Interviewer: The target is Immunity protein 10 from Burkholderiales: MPVGFVANAVSAAEDDDGLLIVTLGAPSIEDEDYYLMLQHLDEYDAQDIALGMDQPYIEYCGQGWSWYGHIVSFTLHRDRVDVQMDGHAAQEMDNDGRIEVRFDLAEPQFQALRAALQRTFAGRAYFHEAV

The starting design is a 72-residue minibinder: GESIITYPVPVPGFDKEELSKAPLTKEQVVEIAQKAPETNPDARPIPRDILKRPINATYDPETGELIIRKEN

Computed backbone of the complex, before any changes:
Amino acid sequence: MPVGFVANAVSAAEDDDGLLIVTLGAPSIEDEDYYLMLQHLDEYDAQDIALGMDQPYIEYCGQGWSWYGHIVSFTLHRDRVDVQMDGHAAQEMDNDGRIEVRFDLAEPQFQALRAALQRTFAGRAYFHEAV
Amino acid sequence: GESIITYPVPVPGFDKEELSKAPLTKEQVVEIAQKAPETNPDARPIPRDILKRPINATYDPETGELIIRKEN
């Protein structure tokens, strides 16, 4: 499990049903894709709450490394995101649960990412912006 | 196109013969996938984009896995 990578494809899109998906990726032609993907709804139903799905979904470089929640900190910098996962997730990642995704975005693309992350983590004390 | 996601079915709480008889409902799929970690630490949750679409899911008795086919 890599600790980090450099993203060359960054997207933030919402579908007609209000599902917000943020992806920071480094697709490869030959081998494996590196990516960080987040999925968020503004409102969660009773099944979501009962099953602990009432929080952001995070997936890192494969569905085998995916969780609803388990995020200790998520920090947005101008040129990267830094993520710390909790002990449960970190044990399965076979690293310290640290994720670093670097990027080089023009200002409009960065502001779109920032707005999407602010929405994804609205009301979550673990989300930080390092301005 | 079609994407396939597989989950091991947890042994306690599920009747494999019953699961083999018919296509699974969305509620069954969600319950199986989210309860799988109780007996299988390698099991992972279903992403929301899969859950929002119609789910075509079957149990494969040869592998013991839940197979979810995502239609595009």
């Amino acid at each position: 499990m890599p600790v980090g990578f450099v993203a060359n494809a960054v997207s933030a899109a919402e579908d007609d049903d209000g599902l917000l998906i943020v992806t920071l990726g480094a697709p490869s032609i030959e081998d494996e894709d590196y990516y960080l993907m987040l999925q968020h709804l503004d409102e969660y139903d009773a099944q979501d709450i009962a099953l602990g799905m009432d929080q952001p979904y995070i997936e890192y470089c494969g569905q085998g490394w995916s969780w609803y929640g388990h995020i200790v900190s998520f920090t947005l910098h101008r040129d990267r995101v830094d993520v710390q996962m909790d002990g449960h997730a970190a044990q399965e990642m076979d690293n310290d649960g640290r994720i670093e995704v670097r990027f080089d975005l023009a200002e409009p693309q960065f502001q779109a990412l920032r707005a999407a992350l602010q929405r994804t983590f609205a009301g979550r004390a673990y989300f930080h912006e390092a301005v | 196109g079609e994407s396939i996601i597989t989950y091991p079915v947890p042994v306690p709480g599920f009747d494999k013969e019953e699961l083999s008889k018919a296509p699974l409902t969305k509620e069954q799929v969600v319950e199986i996938a989210q309860k799988a970690p109780e007996t299988n630490p390698d099991a992972r949750p279903i992403p929301r984009d899969i859950l929002k679409r119609p789910i075509n899911a079957t149990y494969d008795p040869e592998t013991g896995e839940l197979i979810i086919r995502k239609e595009n």

How does it sit?

Designer: All structures and binding outcomes here are computed, not measured in a lab. The binder's loop from R44 to P47 lies along target Y57, Q63, G64 and S66 to Y68. In binder helix 3, R48 nestles among target L19, L41, Y44 and Y68 and pairs with D48, while binder D49 and K52 reach target Q39 and D15. Helix 2 rests on target Q47, L51 and M53, and strand 1 touches Q63.

Interviewer: How does the first step, Y7→L + D49→Q, compare with the start?

Designer: It probably underperforms, so the start remains the working design. Binder Y7 and D49 hydrogen-bond to target Q63 and Q39. Leucine's side chain cannot do that, but the variant has no reliable placement, leaving the cause uncertain.

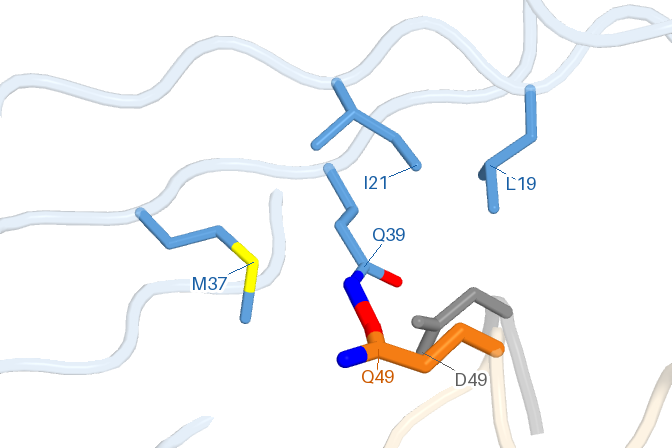
D49→Q near target L19, I21, M37 and Q39, with the old side chain gray, the new orange and target residues blue. Dashes in these pictures mark polar contacts in a single prediction; a bond that most other predictions lack is treated as absent in the text.

Interviewer: Is binding worse or better with I5→D + E27→K + D49→S + K70→V?

Designer: Far better, by prediction, and all four carry forward. Binder K27 gains a backbone hydrogen bond to target Q47, and S49 keeps the bonds to target Q39. Binder D5 leaves target Q63, V70 stays clear, and K35 now meets target L51. Removing negative charge near an acidic surface may help, though no replacement is isolated.

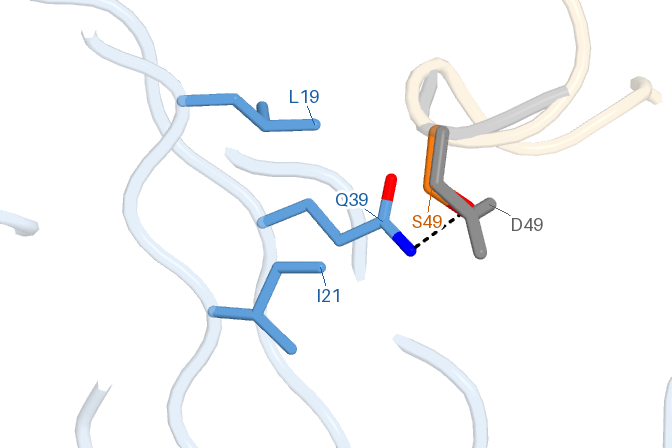
D49→S beside target L19, I21 and Q39.

Interviewer: After T6→R + N40→S + R44→Q + S49→D, how well does it bind?

Designer: Far less well, the prediction says, with no dependable pose. Binder T6 and N40 have no steady contacts, so suspicion falls on losing R44's salt bridge to target E92 and restoring the acid at binder position 49.

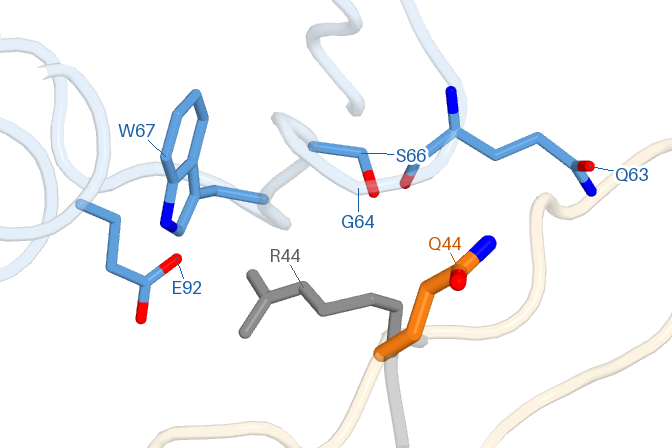
R44→Q with target G64, S66 and E92.

Interviewer: Does Y7→R + P37→I leave binding unchanged?

Designer: Yes, predicted binding is about the same, and neither is kept. Either side chain at binder position 7 only grazes target Q63, and position 37 stays off the target. Gains and losses elsewhere may cancel.

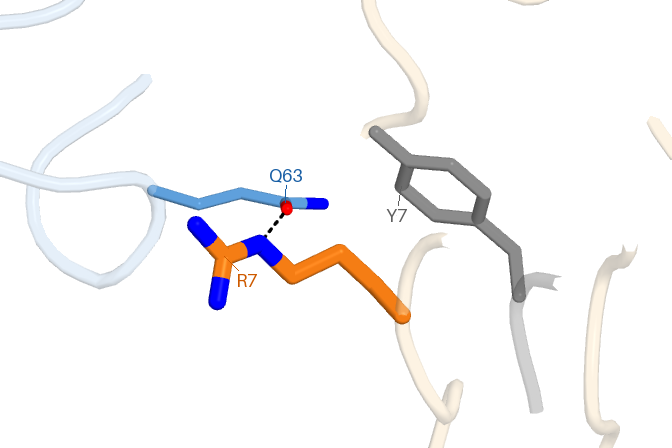
Y7→R beside target Q63.

Interviewer: How does R48→Y + K52→R compare with the working design?

Designer: It probably underperforms. Binder Y48 fills the pocket but trades the salt bridge to target D48 for a hydrogen bond. Binder R52 pairs with target D15, where lysine also reaches D17. Extra packing apparently cannot repay the lost charge pairing.

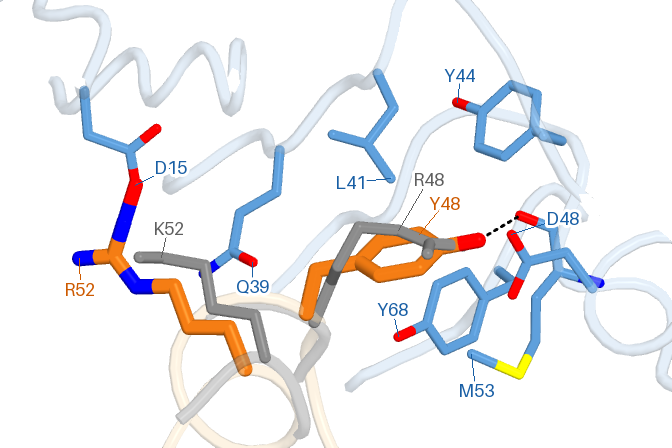
R48→Y + K52→R among target D15, Y44, D48 and Y68.

Interviewer: Is binding worse or better with A22→L + R48→K?

Designer: Worse, as modelled. Binder K48 keeps the salt bridge to target D48 but loses target Y44 and the hydrogen bond to M53's backbone. Binder position 22 makes no lasting contact, which suggests that arginine's broad, flat tip matters beyond its charge.

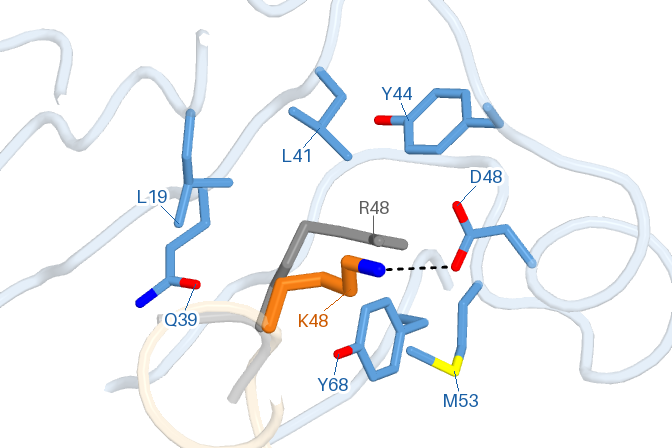
R48→K among target Y44, D48 and M53.

Interviewer: How well does it bind after S20→A + P47→I?

Designer: Predicted binding falls sharply, with no trustworthy placement. Binder S20 is off the interface, whereas P47 rests against target Y57. Proline's ring may both fit there and hold the loop's shape.

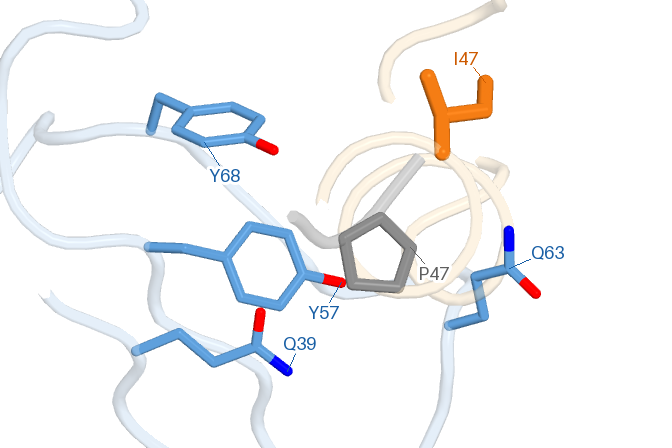
P47→I, laid onto the earlier design's pose, near target Y57 and Y68.

Interviewer: Does K27→E + Q34→K + I46→S + P47→A leave binding unchanged?

Designer: No, computed binding drops steeply, and the pose is uncertain. In the working design, K27 meets target Q47, Q34 target L51 and M53, I46 target Y68, and P47 target Y57. With helix and loop both altered, blame cannot be assigned.

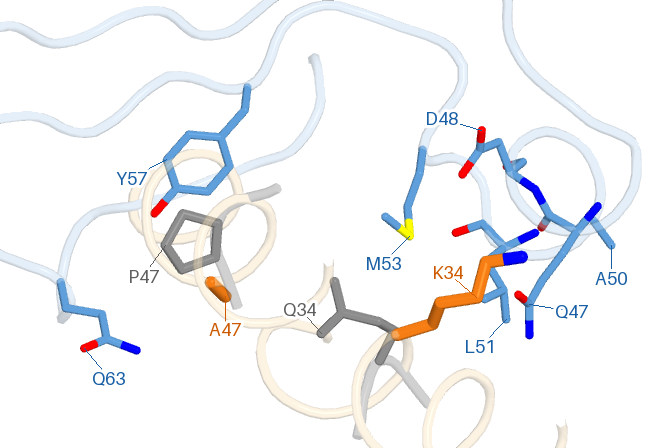
Q34→K + P47→A, laid onto the earlier design's pose, near target L51, M53 and Y57.

Interviewer: How does R44→T + P45→I fare?

Designer: It probably underperforms badly, with no settled pose. Threonine cannot reproduce binder R44's salt bridge to target E92, and isoleucine removes the proline ring lying on target Y68. Neighbouring branched side chains might also distort the loop.

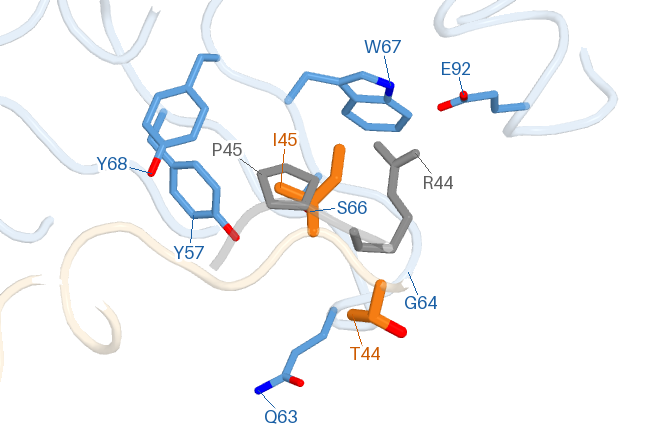
R44→T + P45→I with target S66, Y68 and E92.

Interviewer: Is binding worse or better with K35→V + R44→L + I46→L + K52→N?

Designer: Far worse, by prediction. Binder L44 still touches target G64 but loses E92, and binder N52 gives up the salt bridges to target D15 and D17. Binder V35 only brushes target L51, while L46 keeps its backbone bond to target Y68. Lost charge pairing is a plausible cause.

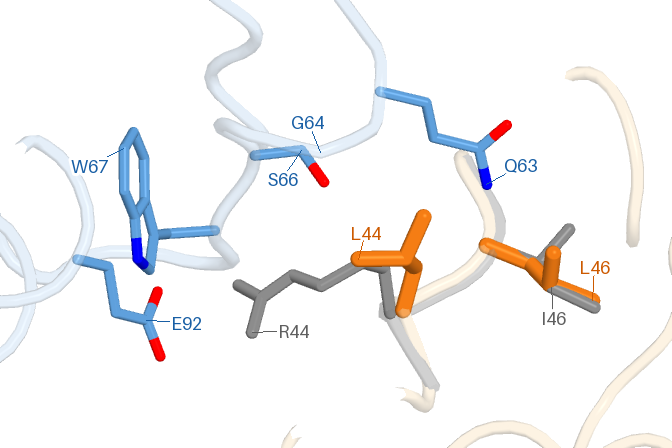
R44→L + I46→L near target Q63, G64 and E92.

Interviewer: After P12→R + P54→V, how well does it bind?

Designer: Better than before, as modelled, and both join the working design. Neither position steadily touches the target, before or after. Elsewhere, binder Y7 and R44 gain hydrogen bonds to target Q63 and G64's backbone, and binder R48 regains target Y68. Replacing the prolines may let the binder settle differently.

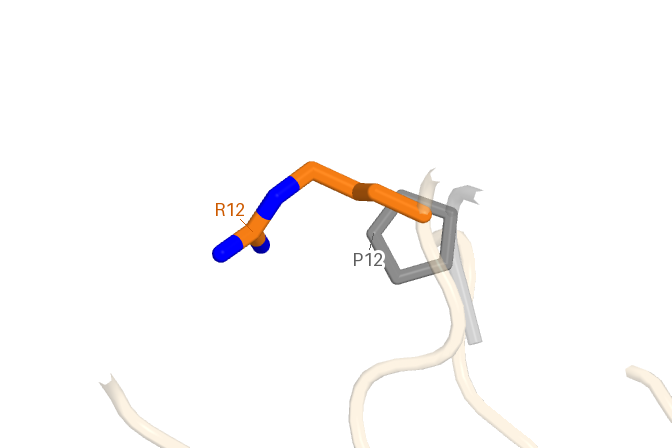
P12→R, with no target residue close enough to draw.

Interviewer: Does R44→L + R48→H leave binding unchanged?

Designer: No, expected binding goes far down. Both new side chains still lie against the target, but the salt bridges to target E92 and D48 vanish, and binder K27 lets go of target Q47. Filling the space again seems insufficient.

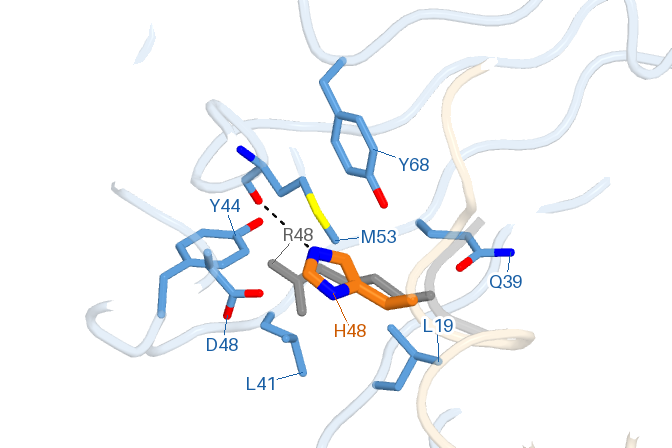
R48→H among target L41, Y44, D48 and Y68.

Interviewer: How does I46→L + P47→A + S49→R + I50→Y compare?

Designer: It probably falls far short, and cannot be placed reliably. Alanine removes the ring resting on target Y57, and arginine may crowd target Q39, where serine fits. Binder I46 bonds through its backbone and I50 hardly reaches target Q63, but their replacements could contribute too.

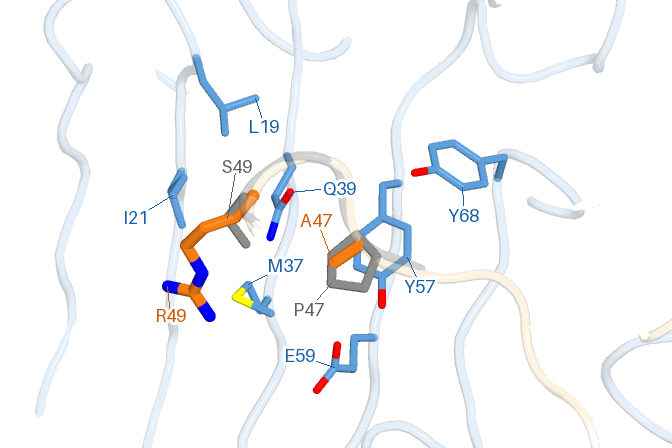
P47→A + S49→R near target I21, Q39 and Y57.

Interviewer: Is binding worse or better with K27→E + N40→G?

Designer: Far worse, as computed. Binder position 27 loses its backbone bond and packing with target Q47, while position 40 has no steady contact either way. Glutamate may be repelled by nearby target acids, or glycine may loosen the loop.

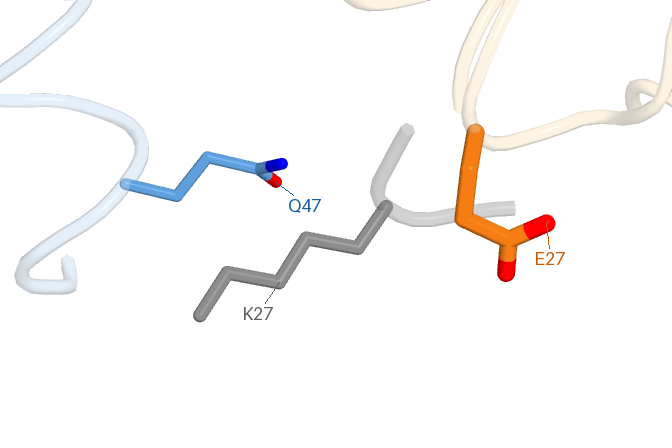
K27→E beside target Q47.

Interviewer: How well does it bind after P45→H + I46→Y + R48→I + S49→H?

Designer: Less well, the prediction says. All four positions keep their backbone hydrogen bonds, but binder I48 loses target D48, Y44 and M53, and H45 no longer rests on target Y68. Binder R44 also loses its bonds to the target backbone. Side-chain fit seems to matter even when main-chain bonds survive.

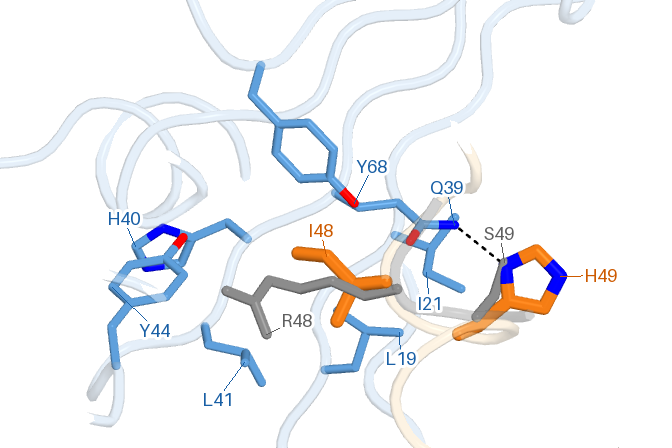
R48→I + S49→H among target L19, Q39, L41 and Y68.

Interviewer: Does S20→A + P37→I leave binding unchanged?

Designer: No, predicted binding goes up, and both are kept. Neither position holds a target contact, before or after. Binder V30 takes over from binder L51 against target M53, which hardly explains the gain. Since A20 is tolerated here, P47→I looks the likelier cause of their earlier joint loss.

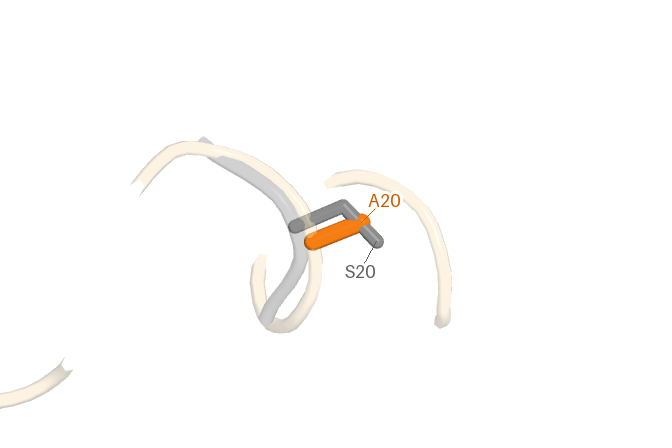
S20→A, with no target residue near enough to show.

Interviewer: Which design is best overall?

Designer: This one, predicted to bind far better than the start, with a confidently modelled interface. It carries I5→D + P12→R + S20→A + E27→K + P37→I + D49→S + P54→V + K70→V: GESIDTYPVPVRGFDKEELAKAPLTKKQVVEIAQKAIETNPDARPIPRSILKRVINATYDPETGELIIRVEN

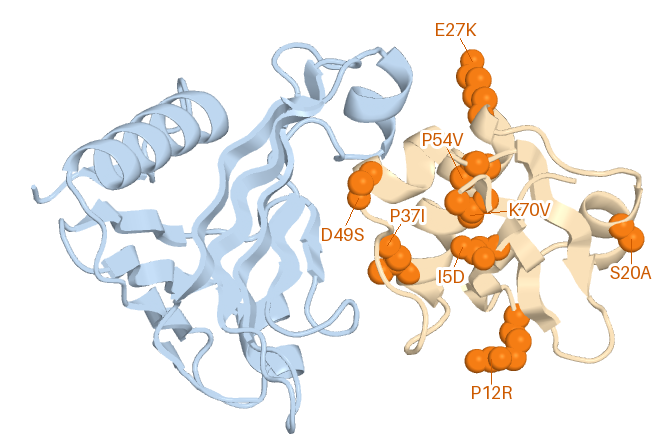
The final complex, target pale blue and binder pale orange, with side chains that differ from the start as orange spheres.

Interviewer: What does this target want from a binder?

Designer: The predictions favor arginine at binder position 48, combining packing on target L19, L41, Y44 and Y68 with a salt bridge to D48. Around it they favor binder R44 near target G64 and E92, prolines at 45 and 47 against target Y68 and Y57, a small polar residue at 49 for target Q39, and lysine at 52 for target D15 and D17. Binder position 46 contributes through its backbone. On helix 2, they favor keeping K27 by target Q47 and the packing over target L51 and M53.

They disfavor removing those positive charges or interface prolines, and putting acids at binder positions 27 or 49, although each lesson rests on combined replacements. Positions away from the interface are worth varying, since they may improve the predicted fit indirectly.